Mutational Analysis of a Minibinder Against FliJ

The target was the flagellar export protein FliJ from Hyphomonas: MLKADQTLSRIVALKRQKAEQSLALMQASLRQSREKLVELETELARANDIGLDFEMLKLANQNGHIRRMLHDMERVRGEIAIIEGRLEDAREALKQILMSEDELSRINVARRSA

The starting minibinder had the sequence: NKIVKEAWKLAKEVLEGVDNTDEETFISQMERLISFLERQIKKIKKDGDDDDEEADGEEEELQTLLKIAQKILESVQKQKKKKR

The two are predicted to dock like this:
Amino acid sequence: MLKADQTLSRIVALKRQKAEQSLALMQASLRQSREKLVELETELARANDIGLDFEMLKLANQNGHIRRMLHDMERVRGEIAIIEGRLEDAREALKQILMSEDELSRINVARRSA
Amino acid sequence: NKIVKEAWKLAKEVLEGVDNTDEETFISQMERLISFLERQIKKIKKDGDDDDEEADGEEEELQTLLKIAQKILESVQKQKKKKR
Repeated sequence: MLKADQTLSRIVALKRQKAEQSLALMQASLRQSREKLVELETELARANDIGLDFEMLKLANQNGHIRRMLHDMERVRGEIAIIEGRLEDAREALKQILMSEDELSRINVARRSA
Repeated sequence: NKIVKEAWKLAKEVLEGVDNTDEETFISQMERLISFLERQIKKIKKDGDDDDEEADGEEEELQTLLKIAQKILESVQKQKKKKR
């Protein structure tokens, strides 16, 4: 067993672990943001339970409630878009690490078989 | 992303504009919003036959807006019928 081979294997495994942890954190953030959006949807859906009519909707708009709800939904949508972009980048980075790990494994097997 | 921004802009215009319109006009505007959202969702499904993760997020956002618009319109129309 070569120390250089063992050290390189540990370095690649650490990189993989960090990439997997980063991906998991972004996935959790995405879930939380999507849950916030569902909560806002649910709040608006309560309109049917209270018998929302045209005049009540006018009142909700006049007191700024509609504007705040739409602003919050737009903000959460923006957060989701940012997280989705970062998640795509993290998935590509992990893919490159896994490809490098697989290439290293094939090289090490071939050298030992020769 | 551009389609979602346009849908959001239209939804804001209709809902925040409720103070400046009568009930019949508001209902018509909501019906137009719903038709717009339905068309955009259909377009995304047609173009999303690739593994396009952005398209999935866009569709989810449009479906959320559609559901909200439908629930508000349903409630307003139901209460309008009760006034008779």

All structures and binding outcomes described here were predicted by computation, and none was measured.

The first mutant combined Glu16Lys, Thr21Asp and Ser75His, and computed binding went down sharply from the starting baseline. The binder's Glu16 had bonded through its backbone to target Asn61, and Ser75 had hydrogen-bonded to the backbone of target Leu52. Histidine may have crowded the latter site, but the mutant could not be placed reliably on FliJ.

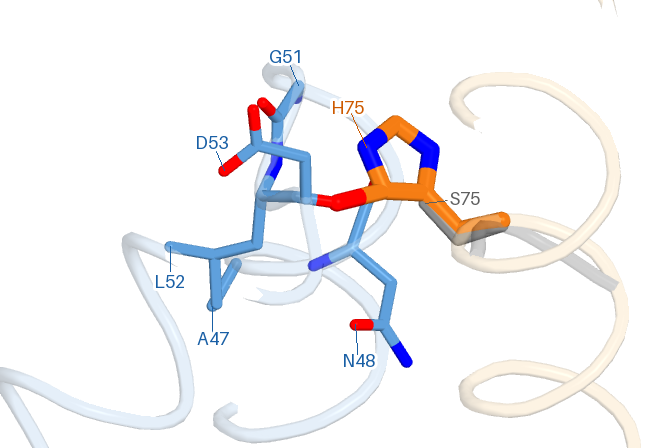
Ser75His near target Asn48, Gly51 and Leu52, with the old side chain in gray, the new one in orange and target residues in blue. Only one of the repeated predictions is pictured each time, with dashes for its possible hydrogen bonds; only those that persist from model to model count as bonds in the text.

Val4Tyr, Lys5Ser, Ser75Trp and Val76Phe were together predicted to be very harmful. No dependable complex emerged. Of the four original residues, only Ser75 had made substantial contact, at target Asn48 and Leu52, again suggesting limited room for a ring there.

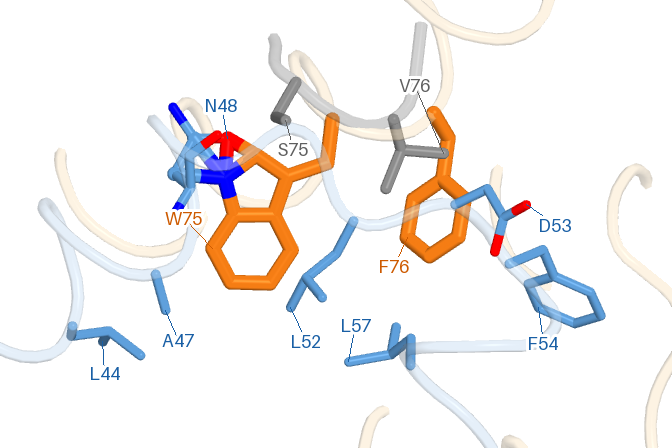
Ser75Trp and Val76Phe beside target Asn48, Leu52, Asp53 and Phe54.

With Asp22Ser, Glu53Val, Lys67Phe and Ile72Phe, computed binding went up, and this mutant became the baseline. In the binder's third helix, Ile72 had only grazed target Leu57, whereas Phe72 nestled against Leu44, Leu52, Leu57, Ile66 and Met69, a nonpolar patch well suited to an aromatic ring. Phe67 gave up a salt bridge to target Glu41 but packed against it and Leu44. Val53 removed an acid from beside target Glu88, along with a salt bridge to Arg91, while Ser22 remained peripheral. Better hydrophobic burial was a plausible cause, although no mutation was tested alone.

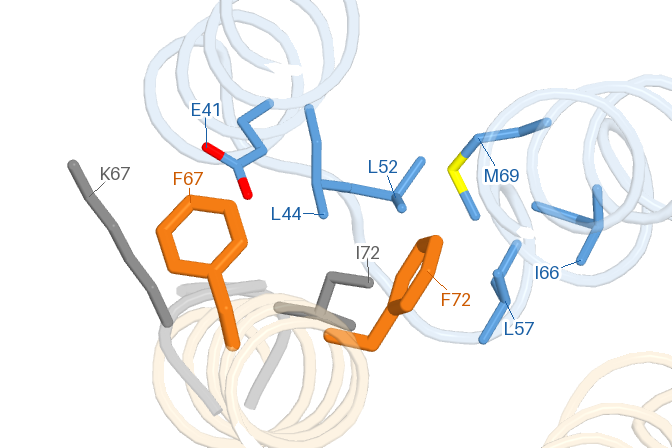
Ile72Phe and Lys67Phe with target Glu41, Leu44, Leu52, Leu57, Ile66 and Met69.

The Glu16Ser, Glu23Gly and Phe26Leu mutant was far inferior by the score. Its position on FliJ was uncertain. In the baseline, Glu16 formed a salt bridge with target Arg67, which serine could not supply, and Glu23 and Phe26 of the second helix both lay against target Phe54, which smaller residues would probably cover less well.

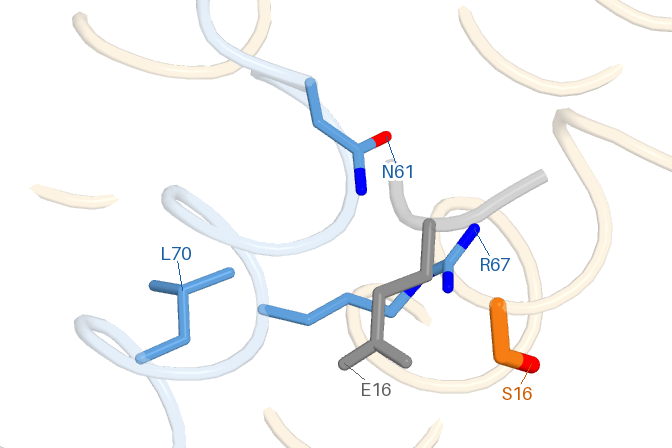
Glu16Ser near target Asn61, Arg67 and Leu70.

Phe67Val, Ile68Glu and Phe72Leu were predicted to be harmful. Val67 made no lasting contact, and Leu72 retained only target Leu52 from the nonpolar patch. Ile68 had rested on target Leu44, Leu70 and Met73, but its charged replacement lay against Ala45 and hydrogen-bonded to Asn48. The new polar contacts apparently did not repay the lost packing.

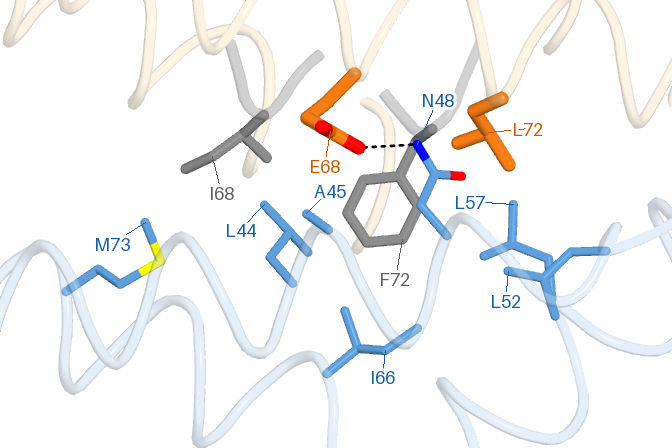
Phe72Leu and Ile68Glu among target Leu44, Ala45, Asn48, Leu52 and Met73.

Computed binding fell steeply with Glu16Asp, Phe67Tyr and Gln79Met. The model settled on no clear arrangement. Aspartate kept the charge of Glu16 but may have been too short to reach target Arg67. Tyrosine also added a hydroxyl to the ring beside target Leu44, and methionine replaced a polar residue at target Gly51 and Asp53.

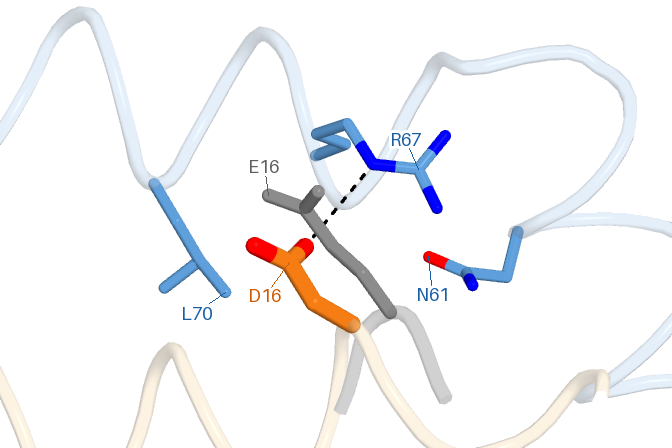
Glu16Asp with target Asn61, Arg67 and Leu70.

A mutant carrying Leu15Ala, Glu61Thr, Lys83Arg and Arg84Gln was inferior by the score. Ala15 lacked the leucine's contact with target Leu70, and its backbone bonded to target Asn61 in place of the binder's Glu16 and Asp19, suggesting that the first helix had shifted. Thr61 scarcely reached target Arg77, Arg83 lost the lysine's salt bridge to target Asp53, and position 84 still made no stable contact.

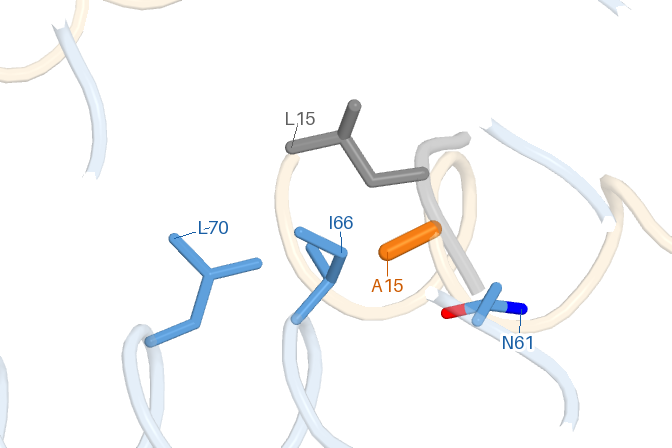
Leu15Ala near target Asn61, Ile66 and Leu70.

The combination of Leu15Ile, Glu16Asn, Glu23Lys and Ile68Thr was predicted to be strongly harmful. It yielded no trustworthy complex. The binder's Leu15 and Ile68 had both touched target Leu70, so reshaping one and making the other polar may have loosened this contact, while Asn16 lacked the charge to pair with target Arg67.

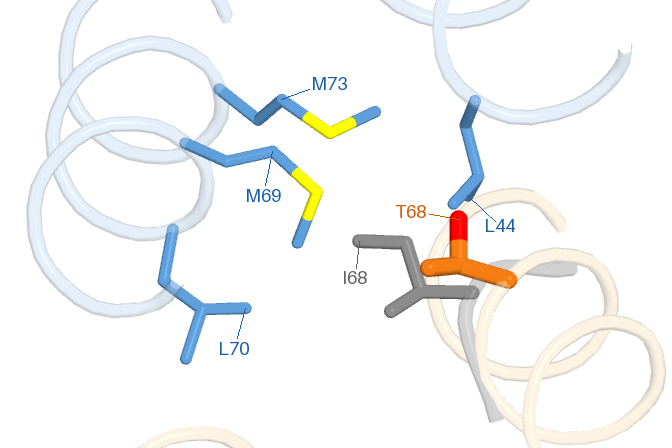
Ile68Thr, laid onto the baseline pose, with target Leu44, Met69, Leu70 and Met73.

Glu16Pro, Val18Leu and Glu61Gln sent computed binding far down. The binding mode was unresolved. Proline could have distorted the first helix where its backbone met target Asn61, just beside the point at which Val18 had fitted against target Phe54, Leu57, Lys58 and Asn61.

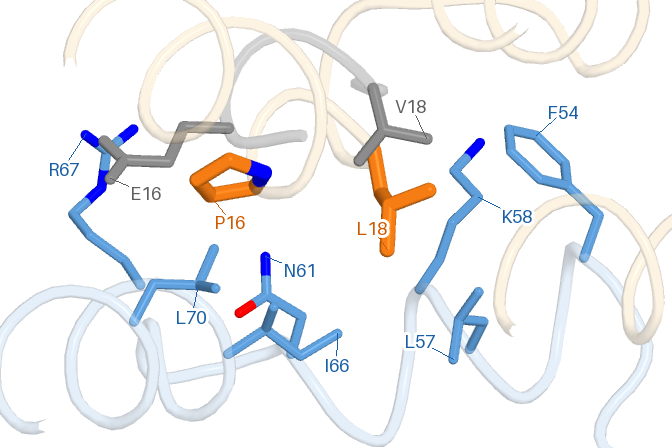
Val18Leu and Glu16Pro near target Phe54, Leu57, Lys58, Asn61 and Arg67.

By the score, the Glu16Lys, Glu23Val, Ile68Val and Gln79Asn mutant was greatly inferior. Without a credible complex, the cause could only be inferred. Lys16 would have brought a positive charge toward target Arg67, and the other mutations shortened side chains that had touched FliJ, including Ile68 at target Leu44, Leu70 and Met73.

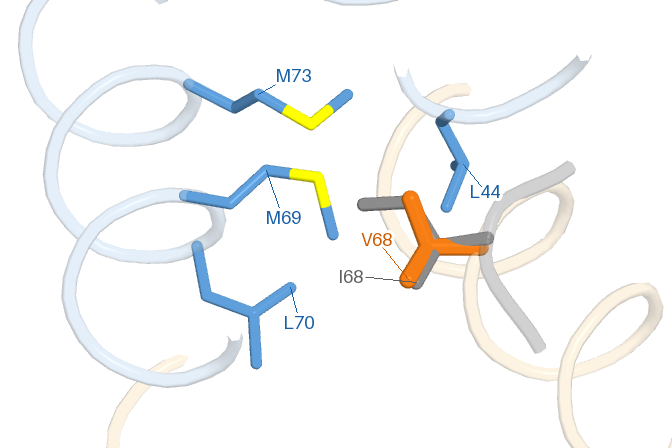
Ile68Val beside target Leu44, Met69, Leu70 and Met73.

Val18Leu, Glu23Lys and Lys71Met were predicted to be highly harmful. Leu18 and Lys23 kept their predecessors' partners, and Met71 added target Asn48 to its contact with Leu44. However, the binder's Glu16 and Asp19 lost their hydrogen bonds to target Asn61, which bonded to the Leu15 backbone instead, and Glu16 left target Arg67. The larger residue at position 18 may have displaced this segment.

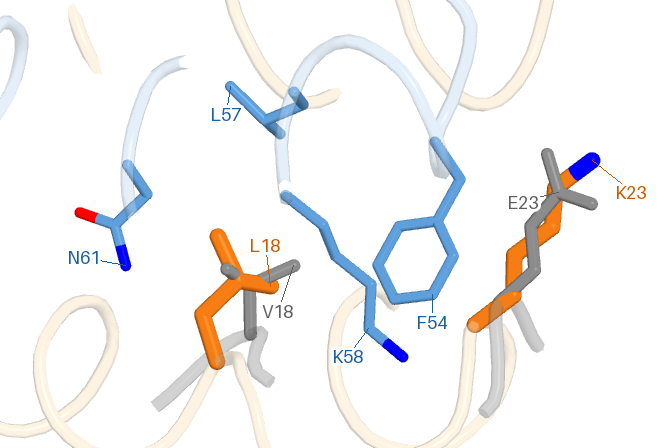
Val18Leu and Glu23Lys against target Phe54, Leu57, Lys58 and Asn61.

Computed binding also dropped steeply for Trp8Phe, Val18Met, Glu61Phe and Phe67Leu. Phe8 and Phe61 both packed against target Met73 and Arg77, but Leu67 lost hold of target Glu41 and Leu44. Met18 kept the valine's neighbours, yet the same rearrangement around target Asn61 recurred, supporting the idea that extra bulk at position 18 was poorly accommodated.

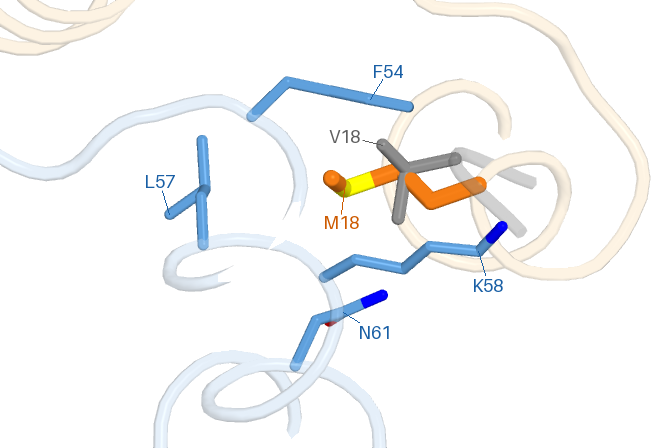
Val18Met with target Phe54, Leu57, Lys58 and Asn61.

Together, Glu16Lys, Glu74Arg, Gln79Ala and Lys83Pro were far inferior by the score. No convincing placement was found. Besides reversing the charge facing target Arg67, the mutations removed both the Gln79 and Lys83 side chains that had engaged target Asp53. The binder's Glu74 had made only marginal contact.

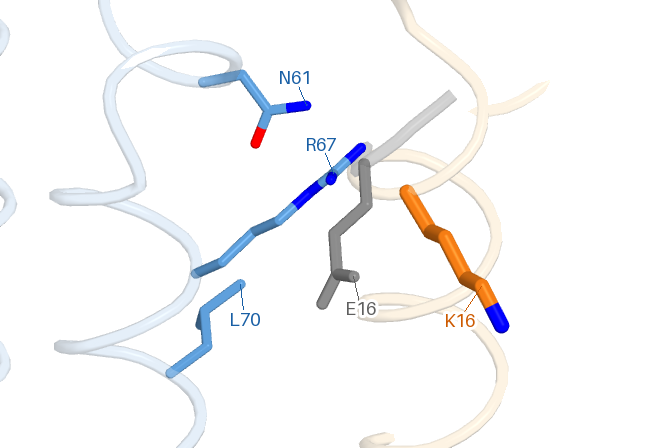
Glu16Lys near target Asn61, Arg67 and Leu70.

Thr21Val and Glu61Asp were predicted to be helpful and were carried into the baseline. Val21, in a binder loop, only brushed target Phe54. Where Glu61 had simply lain against target Arg77, the shorter Asp61 formed a salt bridge, and the binder's Gly57 backbone also bonded to that arginine. Better engagement of Arg77 may have contributed, though the two mutations were not separated.

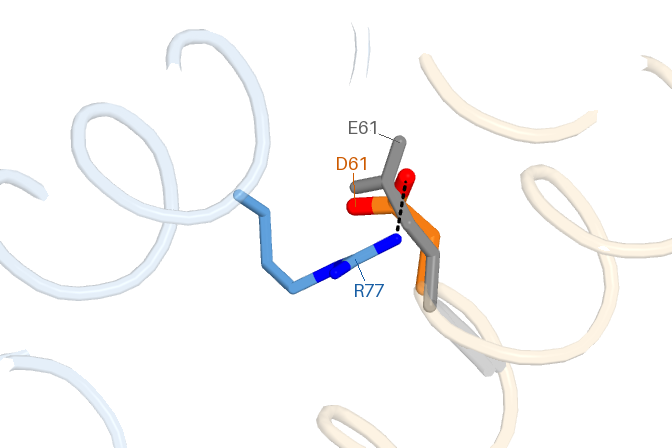
Glu61Asp beside target Arg77.

With Trp8Asn, Ser22Arg and Gln79Ile, computed binding went down heavily. The complex was poorly defined. Trp8 in the first helix had spanned target Leu70, Met73 and Glu74, a surface that a small polar asparagine was unlikely to cover, and Ile79 was a nonpolar substitute beside target Asp53.

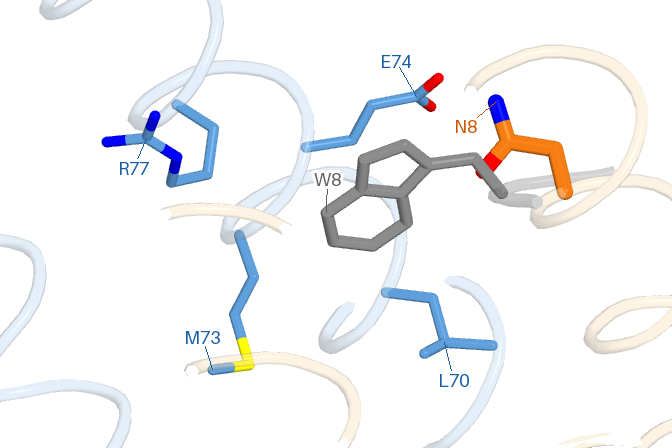
Trp8Asn, laid onto the baseline pose, with target Leu70, Met73, Glu74 and Arg77.

The Glu16Trp and Asp61Trp mutant was predicted to be very harmful. Trp16 preserved the backbone bond to target Asn61 and the packing against Arg67. Trp61 reached target Leu37 and Arg77, but the arginine lost its salt bridges to binder positions 60 and 61 and its bond to Gly57. Added bulk seemed a poor substitute for this polar network.

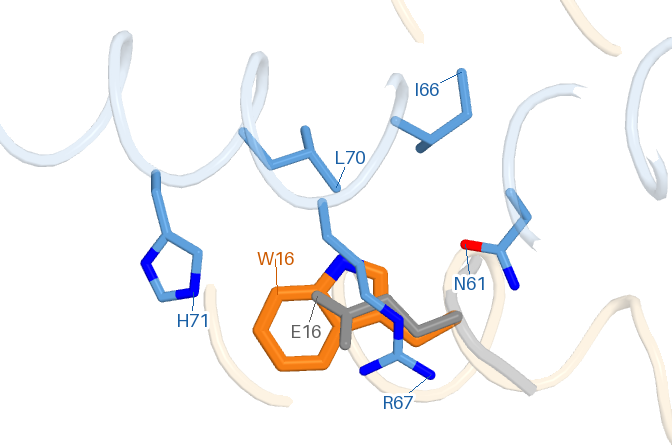
Glu16Trp near target Asn61, Ile66, Arg67, Leu70 and His71.

Lys12Tyr, Gly57Thr and Asp61Thr gave a mutant that was superior by the score and replaced the baseline. Tyr12 kept the lysine's packing on target Leu70 and exchanged its salt bridge with target Glu74 for hydrogen bonds to that residue and the His71 backbone. Thr57 lost the glycine's bond to target Arg77 but packed against Ala81 and hydrogen-bonded to Glu84. Thr61 hardly touched Arg77, so a salt bridge from this position was apparently dispensable in this combination.

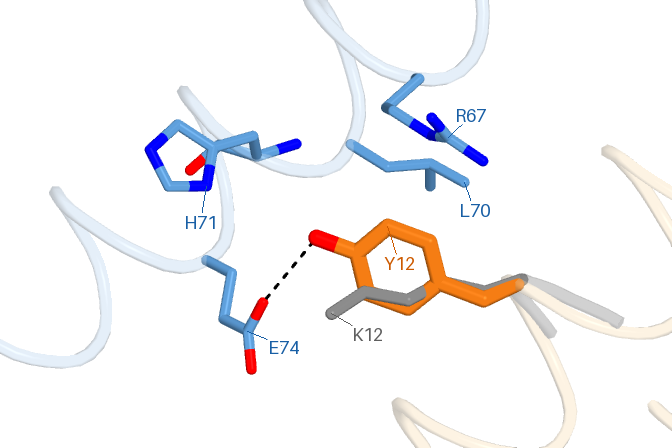
Lys12Tyr with target Arg67, Leu70, His71 and Glu74.

This mutant was the best design overall, far superior to the start by the score and with a confidently predicted interface. Relative to the start it carried Lys12Tyr, Thr21Val, Asp22Ser, Glu53Val, Gly57Thr, Glu61Thr, Lys67Phe and Ile72Phe.

Its sequence was: NKIVKEAWKLAYEVLEGVDNVSEETFISQMERLISFLERQIKKIKKDGDDDDVEADTEEETLQTLLFIAQKFLESVQKQKKKKR

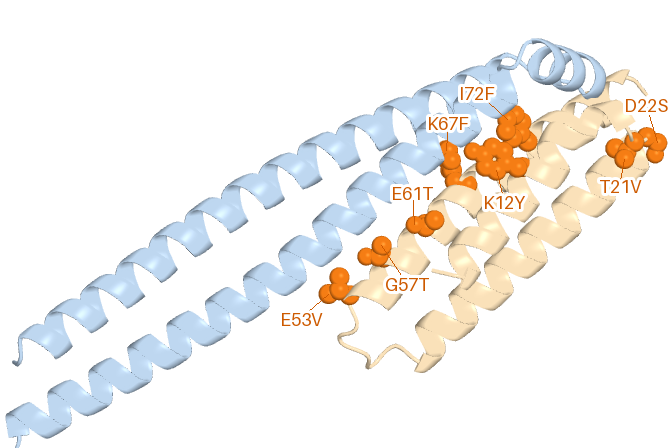
The whole final complex, with the target in pale blue, the binder in pale orange and side chains that differ from the start as orange spheres.

Although every mutant combined several changes, the predictions consistently favored large nonpolar side chains over the hydrophobic face of FliJ: binder Phe72 in the patch around target Leu52, Leu57 and Ile66, Phe67 and Ile68 at Leu44, Trp8 at Met73, Leu15 at Leu70, and Phe26 at Phe54. Around these they favored well-matched polar groups, namely binder Tyr12 at target Glu74, Glu16 and Asp19 at Arg67 and Asn61, Thr57 at Glu84, Glu60 between Arg34 and Arg77, and Gln79 and Lys83 at Asp53. Compact residues were preferred at binder positions 18 and 75, and aspartate or threonine could serve at 61. The changes to avoid, by these predictions, were shrinking the hydrophobic anchors or making them polar, enlarging Val18 or Ser75, placing a bulky ring at position 61, and replacing Glu16, which was altered only in mutants with far weaker computed binding.